# Substitutions in a nanobody against a bacterial sugar-phosphate nucleotidyltransferase

The target is a bacterial sugar-phosphate nucleotidyltransferase: MAQIQYQFRKRDEYFTPSYAVYPIMKRLRPGAVIWCPFDTADSAYVKVFFRNGFRVIYGHIQTGQDFFQTDTPDCDYIISNPPYSLKNEVLERLYAIGKPFAMLINFQGIFDSQKRFQMFKERRVEMLWLSPRVAYMTEGRQPRQGVPFQSGYLCSGICENQLEFEYLDRQEKE

The starting nanobody, numbered sequentially along its chain: QVQLVESGGGLVQAEGSLRLSCLVSGDIPSTYVLGWYRQAPGKQREFVARIFSSGTTFYADSVRGRFTISKDNSKKTLYLQMGSLQPEDTAVYYCRLEDGGSYWGQGTQVTVSS

Modelled complex:
Amino acid sequence: MAQIQYQFRKRDEYFTPSYAVYPIMKRLRPGAVIWCPFDTADSAYVKVFFRNGFRVIYGHIQTGQDFFQTDTPDCDYIISNPPYSLKNEVLERLYAIGKPFAMLINFQGIFDSQKRFQMFKERRVEMLWLSPRVAYMTEGRQPRQGVPFQSGYLCSGICENQLEFEYLDRQEKE
Amino acid sequence: QVQLVESGGGLVQAEGSLRLSCLVSGDIPSTYVLGWYRQAPGKQREFVARIFSSGTTFYADSVRGRFTISKDNSKKTLYLQMGSLQPEDTAVYYCRLEDGGSYWGQGTQVTVSS
């Protein structure tokens, strides 16, 4: 069987702009404890949640936290932007953990996978559709050049309905 | 009702090998995570290895290369093959299932003599 060792890869990292955090944040219980397992102290998730009265537990492979090895902390929600290349493995663990979660992912082809089909048919799946497209940032906090892709939050236990919609305010300050 | 029963623990000399088993009973979904944890006297329980329903495996750094986790779906059994055992591996070993809930076995003692 394949053994996966999670390693940092720059091409797997898409830096979330702060305006993309607010749609999911408004659906959370105020003052909750949020685990951001793919984030550093500089991440939009950490900054926005902390500024808005949440307790935040965060970590990143670059700072010594391997999501696949670490124990789940005592948290109310698991919210992050996971590495692109490990989407299935992340979802497998999240559903096994059983806590409410929201992951900002590329929706393109989300239903094309037999593996994800089997996973989703047994689980609560909620999709928070965002418009316009998220404009991800470089390490220098400049908009990433290139083809943007359609992202949204894939959730479980957070949204009231299994398909929800939110407008993004790209002018929202960090 | 999900139940986990560990077996295969015992006393073994350093550098020896031991194979732990965990029989999983009850209905579980097709997506799950099985794992082994251990707790030495006076210490907190620590992660050892886990295997996803897909077959993907992960190991703690302290056991990588020495321990192998595997499962037999037809026998509903999780295994931990432990090689190159050291006294520091002495602990109670617990089987865990995560399927949206969390279930633990009662543990099996492994003692490695120097």

Every structure and outcome here comes from computed predictions, and none from measurement.

Round 1. In terms of binding the target, Tyr59Ala is predicted to leave the binder on par with the starting design. In CDR2, Tyr59 rests against target Gln3 and hydrogen-bonds through its backbone to target Gln69, whereas alanine only grazes Gln69. The ring therefore seems dispensable. The starting design remains the running best.

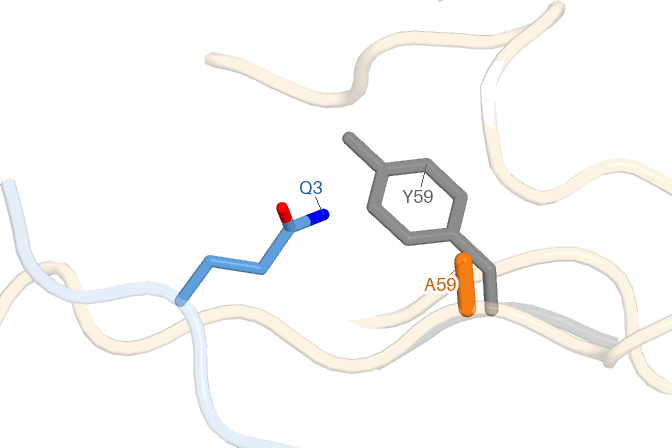
Tyr59Ala beside target Gln3, with the old side chain in gray, the new one in orange and target residues in blue. The close-ups each come from a single predicted structure, whose polar contacts are dashed; some don't hold up in repeat predictions, and the text doesn't count them.

Round 2. Per the model, binding after Phe52Glu and Asp99Ile moves sharply downward from the running best. Phe52 in CDR2 lies against target Glu92 and Arg93, and the backbone of Asp99 in CDR3 bonds to target Arg123. The variant cannot be placed reliably on the target. Trading an aromatic ring for a negative charge near Glu92 is a plausible cause, but either substitution could be responsible.

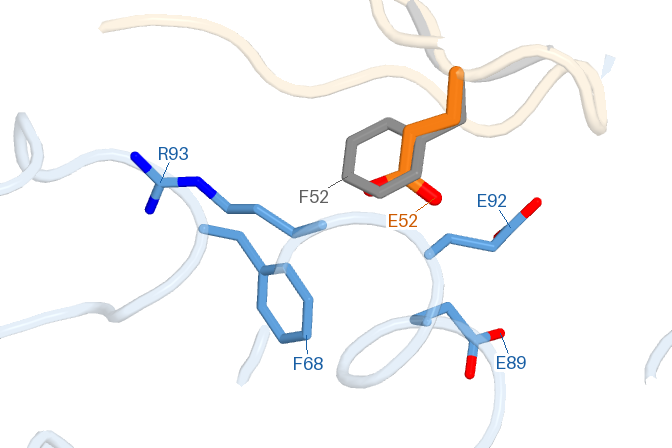
Phe52Glu, overlaid on the earlier design's pose, with target Phe68, Glu89, Glu92 and Arg93.

Round 3. Introduce Ser53Asn and what you get is a steep decline in predicted binding. Ser53 in CDR2 only brushes target Glu92, yet with asparagine the model finds no convincing arrangement of the complex. So light a contact does not explain the loss, though the loop may lack room for a larger side chain.

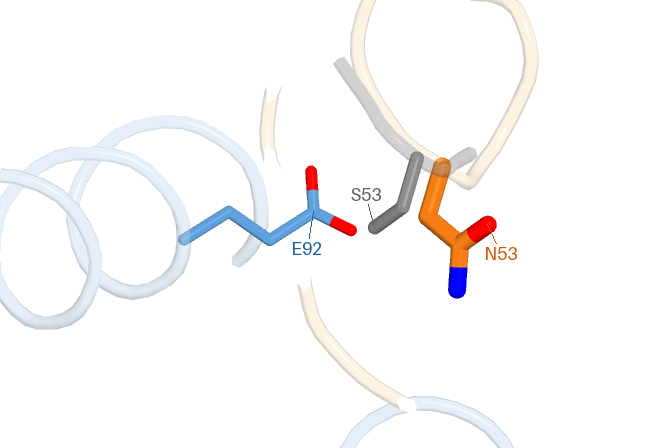
Ser53Asn next to target Glu92.

Round 4. Thr57Tyr is predicted to make the binder superior to the running best. Thr57 in CDR2 forms a main-chain hydrogen bond with target Ala2, while tyrosine instead lies against target Ala2 and Gln3. A broad ring probably covers this N-terminal stretch better than a short, branched side chain. Tyr57 is carried forward.

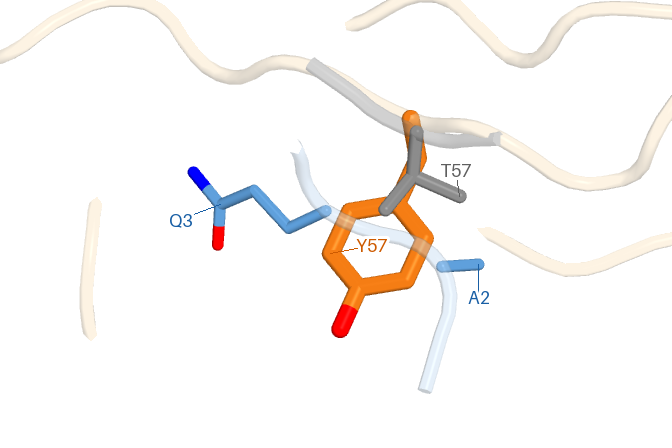
Thr57Tyr with target Ala2 and Gln3.

Round 5. Modelled binding after Gly55Tyr falls far below that of the running best. Gly55 in CDR2 sits just within reach of target Ala2, and the tyrosine variant has no dependable docked position. Glycine fits tight spaces and allows backbone angles that other residues resist, so a bulky ring may crowd the target or distort the loop.

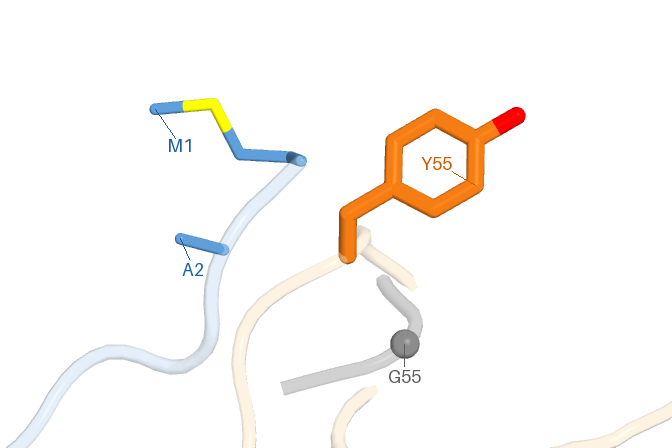
Gly55Tyr near target Met1 and Ala2.

Round 6. Introduce Ser30Val with Thr31Lys and the result is a large decline in computed binding. In CDR1, Ser30 hydrogen-bonds to target Glu122 through both backbone and side chain. Thr31 nestles against target Glu92 and Met119, with its backbone bonded to target Arg123. No trustworthy complex emerges for the variant. A long, positive lysine may fit poorly near Arg123, but its effect cannot be separated from the valine's.

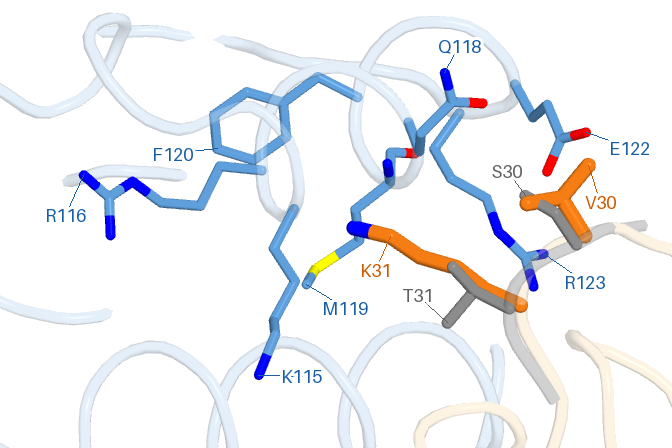
Thr31Lys and Ser30Val, overlaid on the earlier design's pose, with target residues including Lys115, Met119, Glu122 and Arg123.

Round 7. Tyr59Ala, now in the presence of Tyr57, leaves expected binding on par with the running best. Tyr59 here only skims target Gln3 and Gln69, and alanine makes a backbone hydrogen bond to Gln69. Nearby, binder Thr56 gains contact with target Glu89 and binder Tyr57 gains a main-chain bond to target Ile4, while binder Ser54 loses its bond to target Glu92. These shifts apparently balance, and the substitution is not kept.

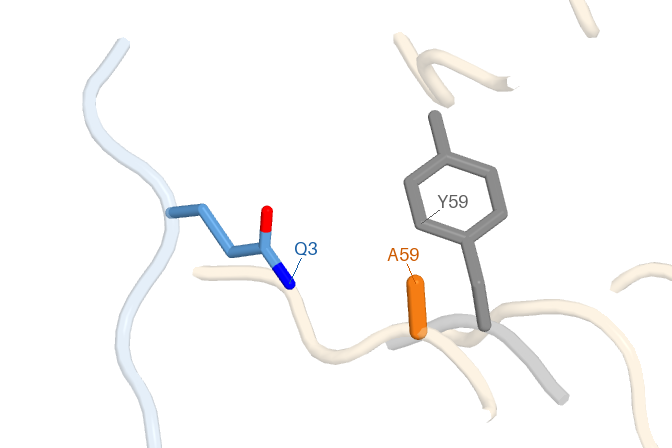
Tyr59Ala beside target Gln3.

Round 8. Per the model, Arg50Phe together with Gly100Trp sends binding steeply downward. Arg50 in CDR2 bonds to the backbone of target Phe68 and forms a salt bridge with target Asp71, despite the like charge of target Arg93 nearby. Gly100 in CDR3 pairs backbone to backbone with target Ala96. The variant finds no clear placement. Phenylalanine cannot supply arginine's polar bonds, and tryptophan may obstruct the close backbone approach, so either could do the damage.

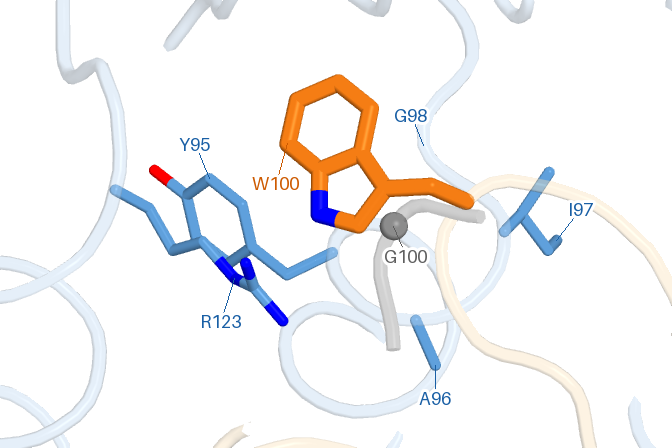
Gly100Trp with target Tyr95, Ala96, Ile97, Gly98 and Arg123.

Round 9. Combine Tyr59Trp with Gly100Thr and what you get is a severe drop in predicted binding. Tyr59 has only glancing contact with target Gln3 and Gln69, while Gly100 holds the main-chain bond to target Ala96. The new complex is too uncertain to interpret. This round and the previous one both replace Gly100, which suggests that glycine matters there, although neither tests it alone.

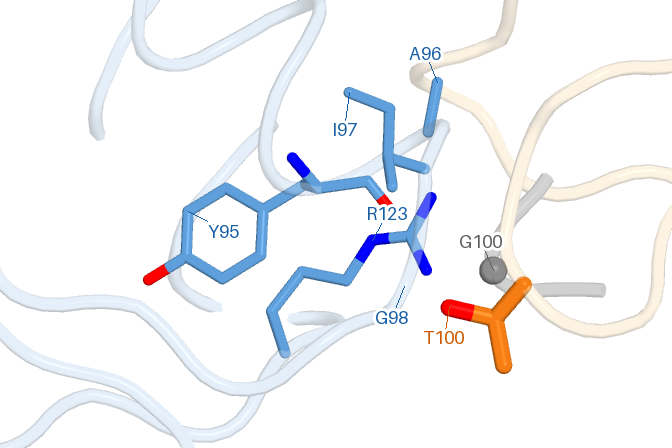
Gly100Thr, overlaid on the earlier design's pose, with target Tyr95 through Gly98 and Arg123.

Round 10. In terms of binding the target, Tyr59Ala with Gly101Arg is expected to make the binder superior to the running best. Ala59 replaces tyrosine's faint contacts with a backbone bond to target Gln69, while position 101 in CDR3 merely grazes target Ala96 before and after. Binder Val33 and Ser53 now engage target Glu92, and binder Ser54 switches its hydrogen bond from Glu92 to target Glu89. Binder Thr56 and Tyr57 lose their packing against target Ile4 and Ala2, respectively. Since Tyr59Ala alone is neutral, the arginine appears to make the difference, though its own contacts do not show how. Both substitutions are carried forward.

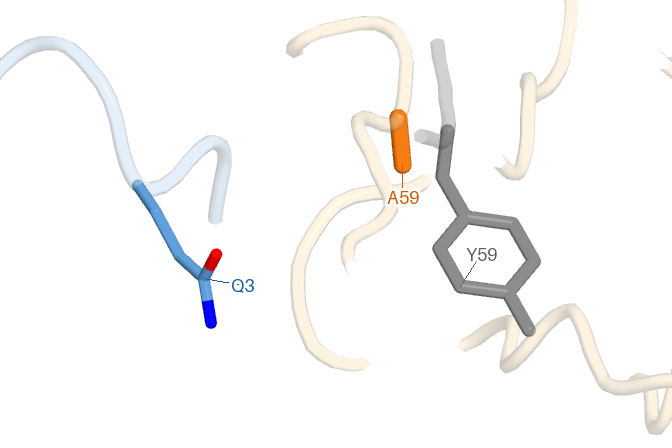
Tyr59Ala with target Gln3.

Round 11. Computed binding after Pro29Lys moves neither up nor down appreciably. Pro29 in CDR1 lies at the fringe of target Glu122 and Arg123. Lysine reaches far enough to lean on Arg123, but also brings a positive charge close to it. Added contact and repulsion may cancel, and Pro29 stays.

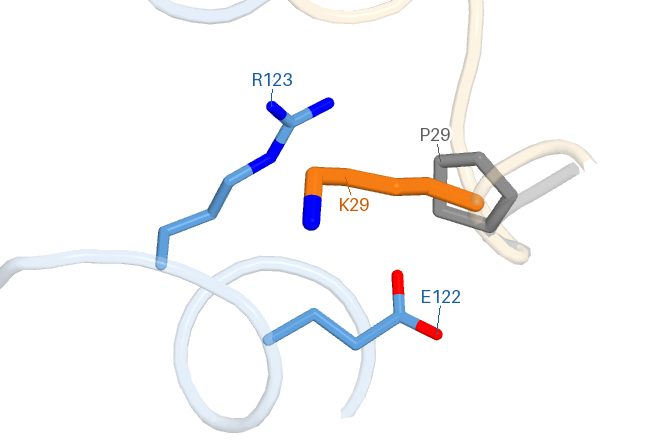
Pro29Lys near target Glu122 and Arg123.

Round 12. Introduce Pro29Ala and there is essentially no shift in predicted binding. Alanine, like proline, makes only marginal contact with target Glu122 and Arg123. Together with the lysine result, this suggests a tolerant edge position that does not need proline's rigidity. The running best is unchanged.

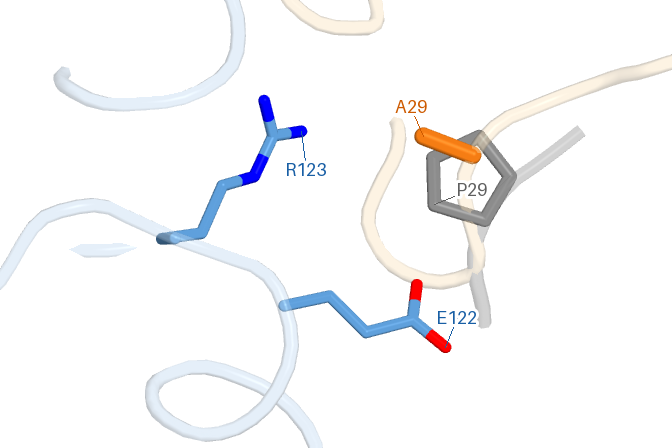
Pro29Ala near target Glu122 and Arg123.

Round 13. Tyr57Pro with Asp99Gly is predicted to make the binder far inferior to the running best. Beforehand, Tyr57 lightly meets target Gln3 and the Asp99 backbone bonds to target Arg123. Afterward, the model cannot settle on a bound arrangement. Proline removes a backbone hydrogen-bond donor from CDR2 and glycine may loosen CDR3, but the share of each is unknown.

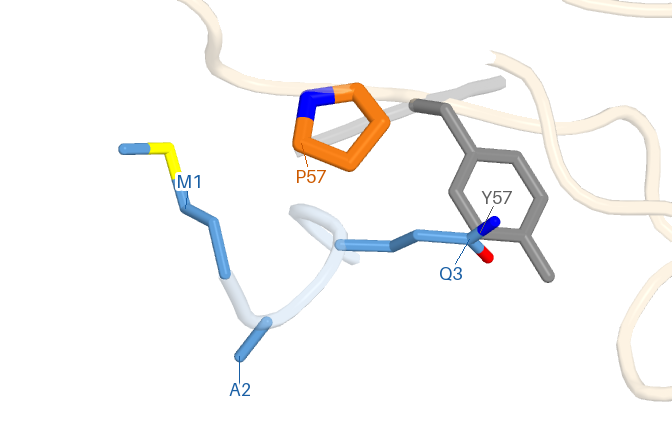
Tyr57Pro with target Met1, Ala2 and Gln3.

Round 14. Per the model, binding after Ser54Asn moves downward relative to the running best. Serine and asparagine both hydrogen-bond to target Glu89 from this CDR2 position, but binder Thr31 loses its contact with target Met119. The longer side chain may preserve its own bond by nudging the binder out of place elsewhere. Ser54 stays.

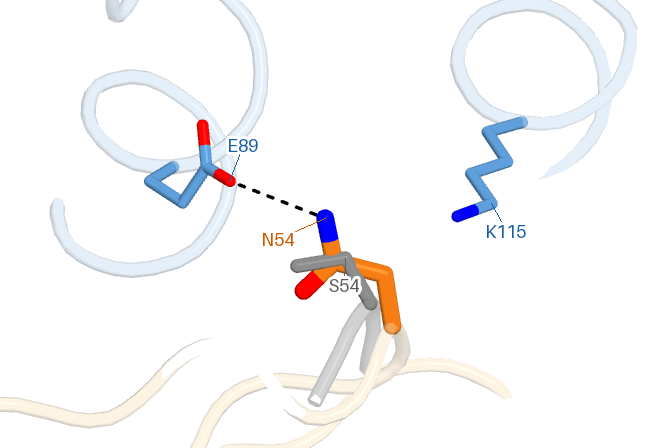
Ser54Asn with target Glu89 and Lys115.

Round 15. Introduce Thr56Leu and what you get is a large decline in modelled binding. Thr56 in CDR2 both touches and hydrogen-bonds to target Glu89. Leucine contacts Glu89 and target Ile4 but has no hydroxyl to offer. Binder Ser54 also loses its bond to Glu89, and binder Val33 parts from target Glu92. Binder Tyr57 gains contacts with target Met1 and Ala2, which apparently cannot make up for depriving a carboxylate of its polar partners. Thr56 stays.

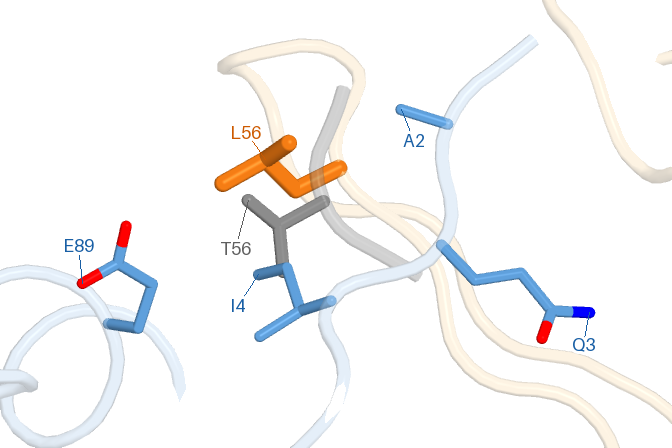
Thr56Leu with target Ala2, Gln3, Ile4 and Glu89.

Round 16. Ser30Phe is expected to make the binder superior to the running best. Phenylalanine gives up serine's side-chain bond to target Glu122, keeps the backbone bond, and settles against Lys115, Gln118 and Met119 on a target helix. Methionine and the hydrocarbon portions of lysine and glutamine plausibly make a good bed for a ring. Elsewhere, binder Arg50 gains a bond to the backbone of target Thr70, and binder Arg96 and Glu98 form salt bridges with target Asp71 and Arg93, respectively. Phe30 is carried forward.

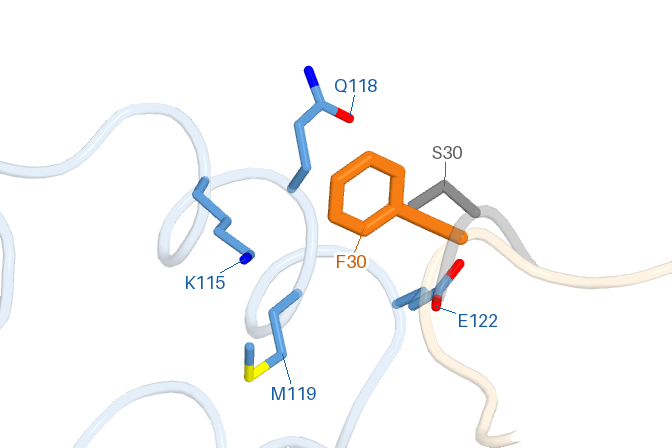
Ser30Phe with target Lys115, Gln118, Met119 and Glu122.

Round 17. Predicted binding after Tyr57Val moves far downward. In the running best, Tyr57 now stretches along target Gln3, Ile4 and Gln5, with main-chain bonds to target Ile4 and Tyr6. Valine retains only the Gln3 contact and the Ile4 bond. Binder Arg64 gains a bond to Gln5, but binder Phe30, Val33 and Arg50 lose their links to target Met119, Glu92 and Thr70, respectively. Like the original threonine, valine seems too short to cover this segment well. Tyr57 stays.

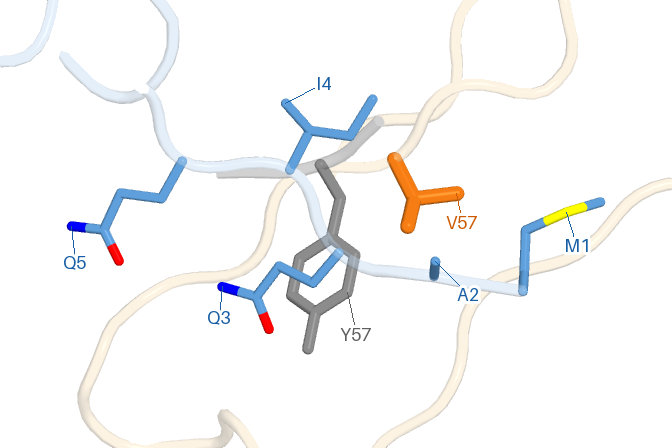
Tyr57Val with target Met1 through Gln5.

Round 18. Pair Phe52Tyr with Ala59Met and the model returns a large decline in binding. Tyrosine meets target Phe68, Glu89, Glu92 and Arg93 just as phenylalanine does, and methionine keeps the backbone bond to target Gln69. However, binder Phe30 loses target Met119, and binder Arg50 loses its bond to target Thr70 and its packing against Arg93. The added hydroxyl or the longer methionine may shift the whole binder, but the local contacts do not say which. Neither is kept.

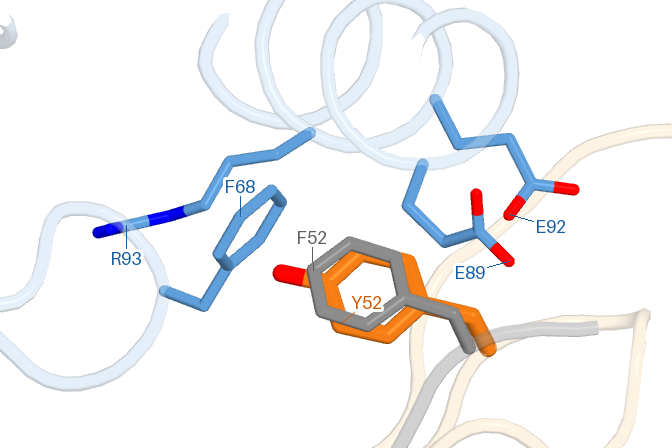
Phe52Tyr with target Phe68, Glu89, Glu92 and Arg93.

The overall best is the design from round 16, which carries Ser30Phe, Thr57Tyr, Tyr59Ala and Gly101Arg. Its interface is modelled with confidence, and it is predicted to bind far better than the starting nanobody.

Its sequence: QVQLVESGGGLVQAEGSLRLSCLVSGDIPFTYVLGWYRQAPGKQREFVARIFSSGTYFAADSVRGRFTISKDNSKKTLYLQMGSLQPEDTAVYYCRLEDGRSYWGQGTQVTVSS

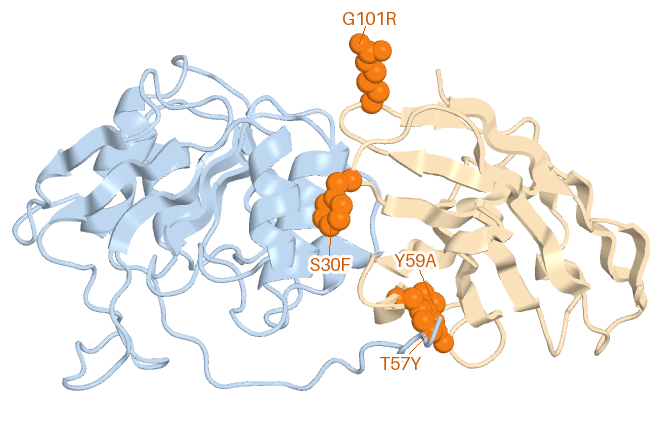
The whole final complex, with the target in pale blue, the binder in pale orange and the side chains that differ from the start as orange spheres.

Against this target, the predictions favor a binder with well-placed aromatic rings. Phe30 covers the target helix around Met119, and Tyr57 follows the target's N-terminal segment while pairing with its backbone. Binder Phe52 and Phe58 both meet target Phe68, though neither is tested alone. Between them, CDR2 does best with small residues: Ser53, Ser54 and Thr56 supply hydrogen bonds to target Glu89 or Glu92, and Gly55 bonds to the backbone of target Ile4.

Polar contacts complete the modelled interface. Binder Thr31 and Asp99 hold the patch at target Glu122 and Arg123, binder Arg50 reaches the target backbone at Phe68 and Thr70, and binder Gly100 lies along target Tyr95 and Ala96. Binder Arg96 and Glu98 complement the charges of target Asp71 and Arg93. At the binder's edges, position 29 tolerates alanine or lysine, position 59 needs no more than alanine, and arginine at 101 is favored alongside that alanine.

The predictions argue against enlarging binder positions 53 to 55, replacing Thr56 with a hydrophobic residue such as leucine, or putting a short, branched side chain at 57. Substitutions at 31, 50, 52, 99 and 100 appear only in pairs that fare much worse, so keeping those residues is the cautious choice.